The target was large ribosomal subunit protein eL33 from Candidatus Altarchaeales.

Target sequence: MKGKIVNYRGGKRTQYSNQMVVSLSESKNKDDAVKLIGSKVEWKTETDKKIAGKVSRAHGNNGCVLARFNRGLPGQSLGTDVEITGKGN

Starting minibinder sequence: PNPALYLYQFLEPFSEREQNFYDDKMFDILEAQEFKSKDEVLAYIRILFDKYRPEYLEFIAND

All structures and effects on binding were predicted computationally rather than measured.

The first mutant carried Glu16→Phe in helix 2 of the binder, where the glutamate had no consistent contact with the target. Predicted binding suffered greatly, and the starting design remained the current lead. The mutant could not be placed reliably on the target, so contacts did not explain the loss. Removing a negative charge near a basic target surface may have contributed.

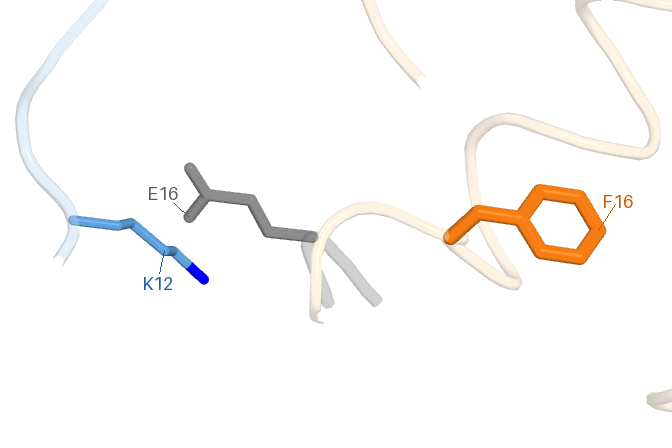
Glu16→Phe beside target Lys12, with the old side chain in gray, the new one in orange and the target in blue. Here and below, any dashes link polar atoms that lie close in one sampled model; the discussion ignores those that don't recur across predictions.

Tyr8→Leu changed a helix 1 residue that lay against target Val34, Ile37 and Arg57. Carrying this mutation, the binder was predicted to attach less firmly. No dependable model of the complex emerged. Leucine, though hydrophobic, may have fitted this spot less well than the flat tyrosine ring.

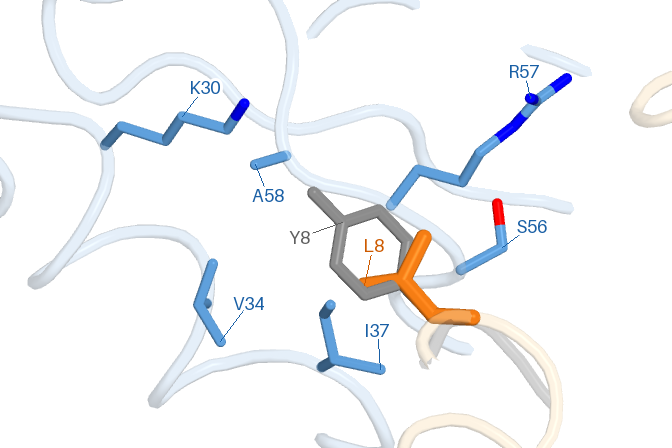
Tyr8→Leu among target residues including Val34, Ile37 and Arg57.

Asn2→Glu altered the binder's N-terminal loop, where the asparagine hydrogen-bonded to the backbone of target Ile37 and rested against target Lys87. Here the mutation lowered predicted binding, and the binder's placement became uncertain. Unlike an amide, a charged carboxylate cannot donate a hydrogen bond, which could have cost the backbone contact.

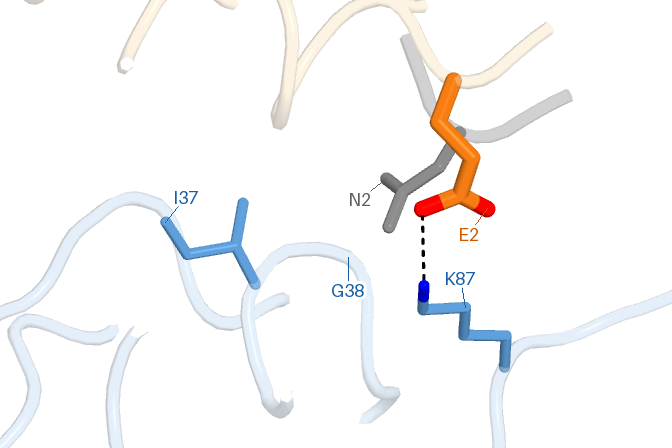
Asn2→Glu with target Ile37, Gly38 and Lys87.

Asp23→Glu lengthened a helix 2 side chain that formed a salt bridge with target Arg68. With this mutation, predicted affinity went up, and the mutant became the current lead. Glu23 kept that bridge and added another to target Arg57 and a hydrogen bond to target Ser56, although binder Gln19 lost its hydrogen bond to Arg57. The extra methylene probably let the carboxylate reach both arginines and the serine together.

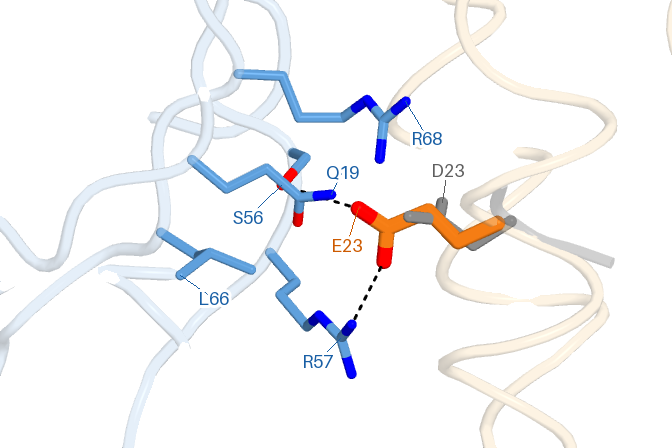
Asp23→Glu with target Gln19, Ser56, Arg57, Leu66 and Arg68.

Leu5→Phe enlarged a helix 1 residue in contact with target Ile37. Predicted binding was essentially unaffected, and the mutation was not kept. The ring lay against target Val34 instead, binder Gln19 regained its hydrogen bond to target Arg57, and binder Asp28 lost a salt bridge to target Arg68. These exchanges appeared to cancel out.

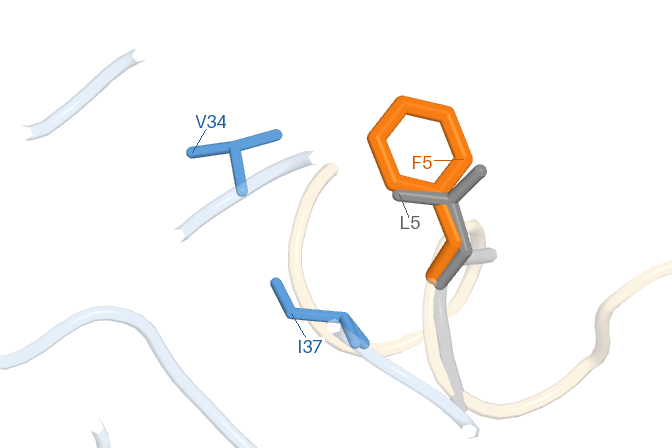
Leu5→Phe beside target Val34 and Ile37.

Phe27→Arg and Glu31→Tyr were combined in helix 2, where Phe27 covered target Ser56 and Arg68 and Glu31 formed a salt bridge with target Lys54. Carrying both, the binder was expected to attach far less firmly. Its position on the target was unresolved. A positive charge facing Arg68 and the removal of Lys54's acidic partner were both plausible causes, but their effects could not be separated.

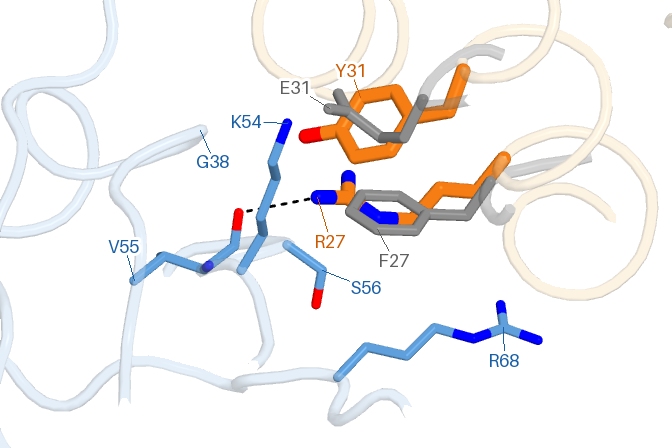
Phe27→Arg and Glu31→Tyr with target residues including Lys54, Ser56 and Arg68.

Glu12→Arg reversed the charge of a helix 1 residue that only grazed target Lys30. Here the mutation reduced predicted binding. The model offered no trustworthy contacts, but repulsion between arginine and the nearby lysine was a reasonable explanation, since charges interact even without close packing.

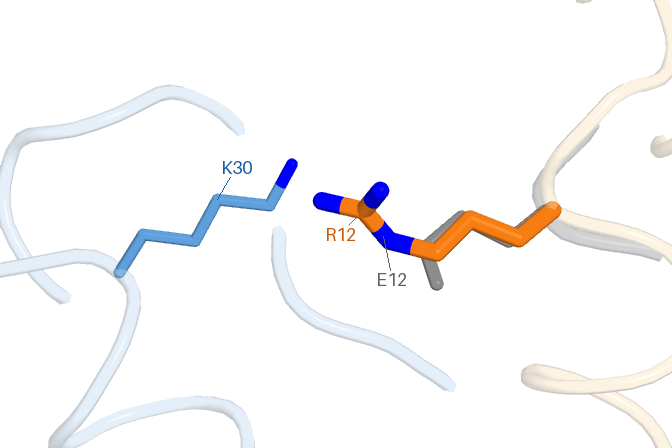
Glu12→Arg beside target Lys30.

The next mutant paired Asn2→Ile with Phe27→Leu. The loop asparagine had bonded to the backbone of target Ile37, and the helix 2 ring had rested on target Ser56 and Arg68. Under these mutations, computed affinity went down sharply, and no reliable binding arrangement was found. The loss of the hydrogen-bonding amide, the broad aromatic surface or both could have been responsible.

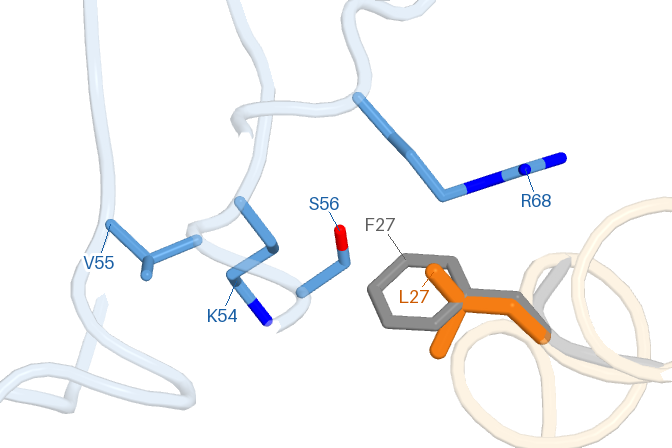
Phe27→Leu with target Lys54, Val55, Ser56 and Arg68.

Pro3→Gln changed the start of helix 1, where the proline made marginal contact with target Lys87. Modelled binding was about the same, and the current lead was retained. Gln3 found no lasting partner on the target, consistent with a position at the edge of the interface.

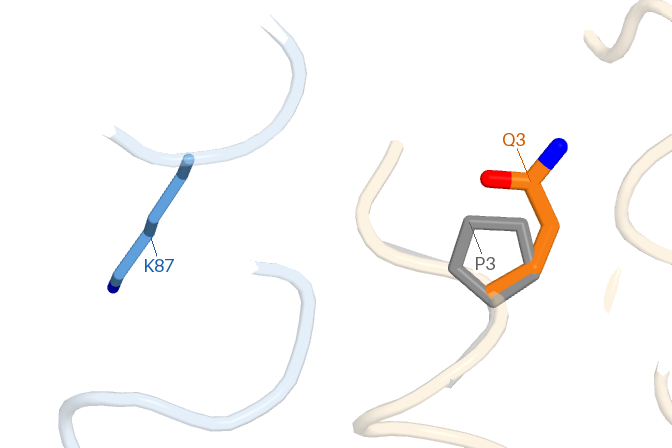
Pro3→Gln near target Lys87.

Gln19→Leu replaced a residue in the binder's helix 2 that, in the current lead, only brushed target Arg57. Carrying leucine, the binder was predicted to attach about as firmly as before, and the mutation was dropped. Leu19 lay against Arg57, while binder Tyr8 lost contact with target Val34, so one nonpolar contact may simply have replaced another.

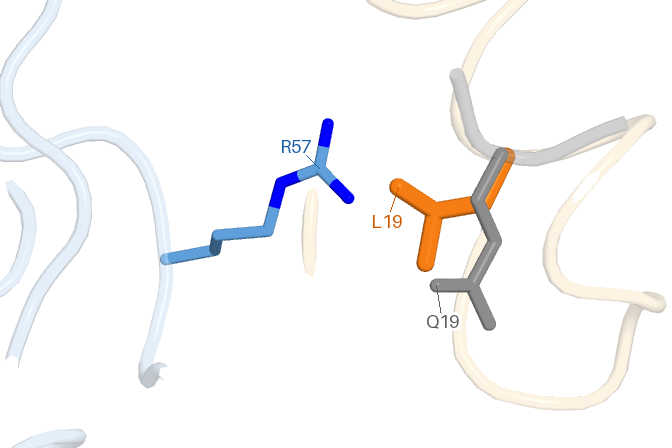
Binder Gln19→Leu beside target Arg57.

Leu5→Phe and Tyr8→Ser were made together in helix 1, where Leu5 touched target Ile37 and Tyr8 touched target Val34, Ile37 and Arg57. Here the pair raised predicted binding, and both joined Glu23 in the current lead. Phe5 met target Val34 and Asn89, and Ser8 sat against Ile37. Binder Gln19 recovered its hydrogen bond to Arg57, whereas binder Asn20 lost its hydrogen bond to target Arg9 and binder Asp28 its bridge to target Arg68. Because Leu5→Phe alone had been neutral, the gain required Ser8, by itself or in concert with Phe5. A smaller residue one helical turn away may have let the ring settle better.

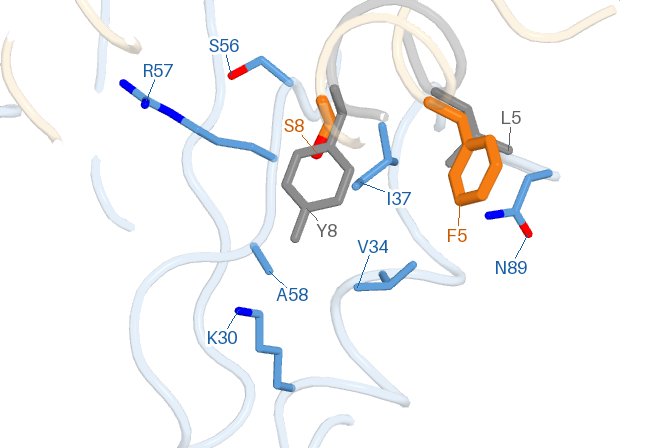
Leu5→Phe and Tyr8→Ser with target residues including Val34, Ile37, Arg57 and Asn89.

Asp24→Glu extended a helix 2 residue that formed salt bridges with target Arg9 and Arg68 and a hydrogen bond with target Gln19. With this mutation, predicted affinity went down. Glu24 kept the latter two partners but lost Arg9, and binder Glu23 lost its bridge to Arg68. New polar contacts from binder Glu16, Asn20 and Asp28 to target Arg57, Arg9 and Arg68, respectively, did not compensate. The added length that suited position 23 apparently disturbed the charge network at position 24.

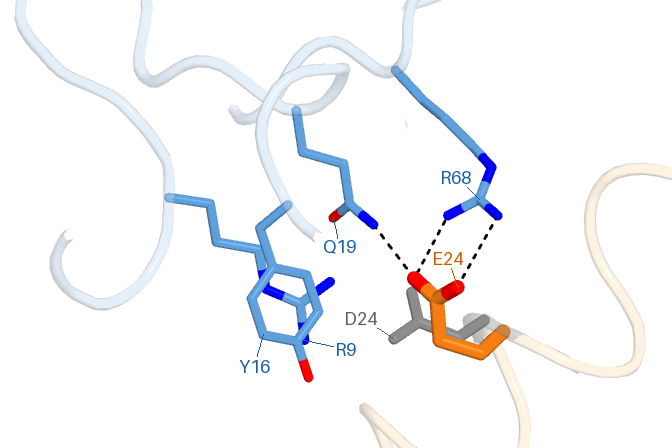
Asp24→Glu with target Arg9, Tyr16, Gln19 and Arg68.

Gln9→Gly was combined with Glu23→Asp. In helix 1, Gln9 had lightly touched target Val34, while in helix 2 Glu23 had engaged target Ser56, Arg57 and Arg68. Predicted binding suffered severely. Gly9 made no persistent contact, and Asp23 bridged both arginines and gained a backbone hydrogen bond with Arg68 but lost Ser56. Binder Phe5 also parted from target Asn89, and binder Gln19 lost its bond to Arg57. The shorter acid probably contributed, given the earlier comparison at position 23, and glycine may also have loosened helix 1.

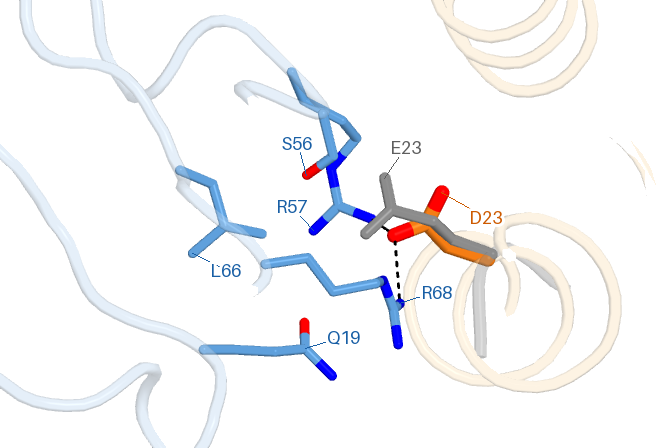
Glu23→Asp with target residues including Ser56, Arg57 and Arg68.

Pro3→Val replaced the proline opening helix 1, which by then had no stable target contact. Carrying valine, the binder was predicted to attach more firmly, and this mutant became the current lead. Val3 did not engage the target either, and the only added contact was distant, between binder Glu31 and target Lys54. The contacts did not readily explain the gain, which may have been an indirect effect on the helix.

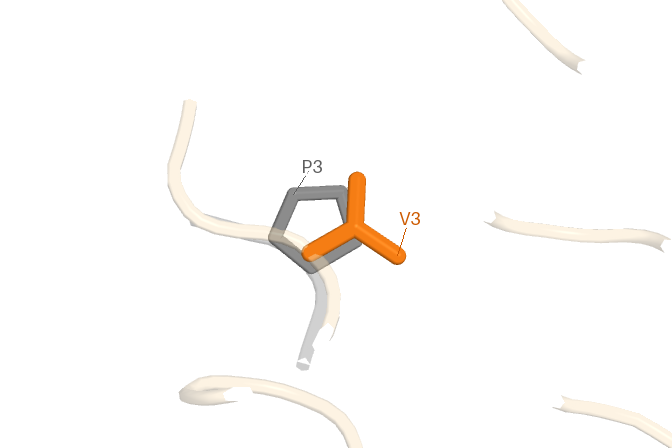
Pro3→Val, with no target residue near enough to be shown.

Phe5→Asp placed an acid in helix 1 where the ring had contacted target Val34 and Asn89. Here the mutation greatly lowered predicted binding, leaving no well-defined complex. A short, charged side chain was probably a poor match for the hydrophobic patch around Val34, where it would have to shed water with little in return.

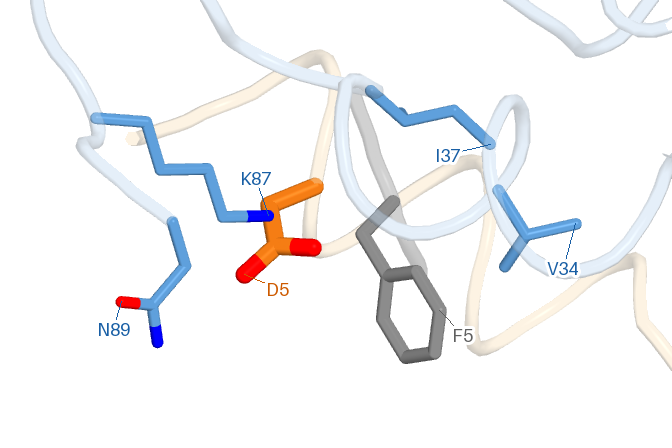
Phe5→Asp with target Val34, Ile37, Lys87 and Asn89.

Ser8→Gly and Gln19→Glu altered helices 1 and 2 together. Binder Ser8 had rested against target Ile37 and Arg57, and binder Gln19 had hydrogen-bonded to the same arginine. Under these mutations, expected affinity fell steeply, and the binder could not be positioned with confidence. Glycine may have removed packing and weakened the helix, but an effect of Glu19 could not be excluded, even though its charge complemented arginine.

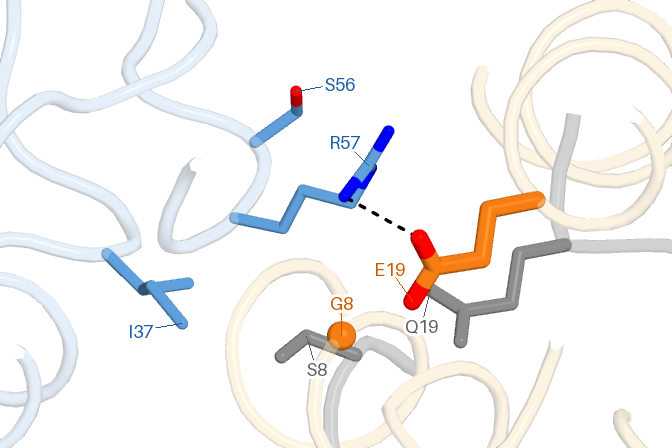
Binder Ser8→Gly and Gln19→Glu with target Ile37, Ser56 and Arg57.

Phe5→Tyr added a hydroxyl to the helix 1 ring lying against target Val34 and Asn89. Predicted binding was largely unaffected, so the current lead kept phenylalanine. Tyr5 preserved both contacts and also reached target Ile37, suggesting that the shared aromatic ring did most of the work.

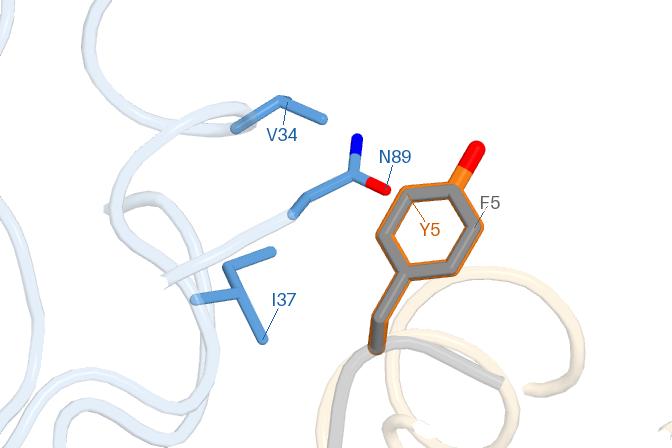
Phe5→Tyr with target Val34, Ile37 and Asn89.

Glu23→Met put an uncharged side chain in helix 2 where glutamate had hydrogen-bonded to target Ser56 and bridged target Arg57 and Arg68. Carrying methionine, the binder was predicted to attach far less firmly. Met23 merely leaned on Arg57, binder Ser8 lost contact with that arginine, and binder Asn2 lost a hydrogen bond to the backbone of target Gly88. Binder Glu16 and Asp28 formed salt bridges with Arg57 and Arg68, respectively, but apparently could not substitute for one carboxylate engaging both.

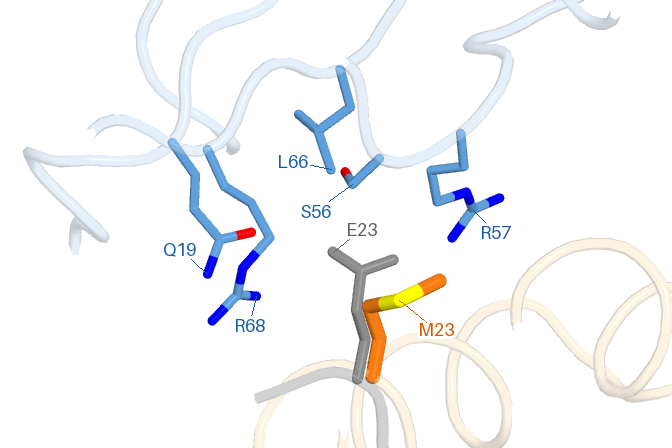
Glu23→Met with target residues including Ser56, Arg57 and Arg68.

The best design overall carried Pro3→Val, Leu5→Phe, Tyr8→Ser and Asp23→Glu. It was predicted to bind far better than the starting design, and its interface was modelled with confidence.

Final sequence: PNVAFYLSQFLEPFSEREQNFYEDKMFDILEAQEFKSKDEVLAYIRILFDKYRPEYLEFIAND

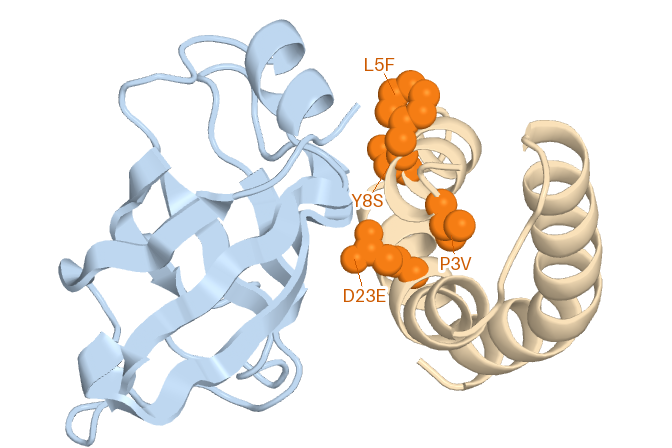
The final complex, with the target in pale blue, the binder in pale orange and the side chains that differ from the start as orange spheres.

Overall, the predictions favored an acidic face on helix 2 set against the target's basic residues, with side-chain length mattering as well as charge. Glutamate was preferred at binder position 23, reaching target Ser56, Arg57 and Arg68, and aspartate at position 24, reaching target Arg9, Gln19 and Arg68. Around them, binder Gln19 and Asn20 hydrogen-bonded to target Arg57, binder Phe27 covered target Ser56 and Arg68, and binder Glu31 paired with target Lys54. Of these, Asn20 was never varied, and Phe27 and Glu31 were changed only in double mutants.

On helix 1, the predictions favored an aromatic ring at position 5 against target Val34 and Asn89, combined with serine at position 8 beside target Ile37. They also favored keeping binder Asn2 for hydrogen bonds to the target backbone and binder Glu12 opposite target Lys30, and they preferred valine at position 3 for unclear reasons. The changes to avoid were an acid at position 2 or 5, leucine in place of Tyr8, a longer acid at 24, and loss of the negative charge at 12, 16 or 23. Glycine in helix 1 and replacement of Phe27 also appeared unfavorable, though on the weaker evidence of paired mutations.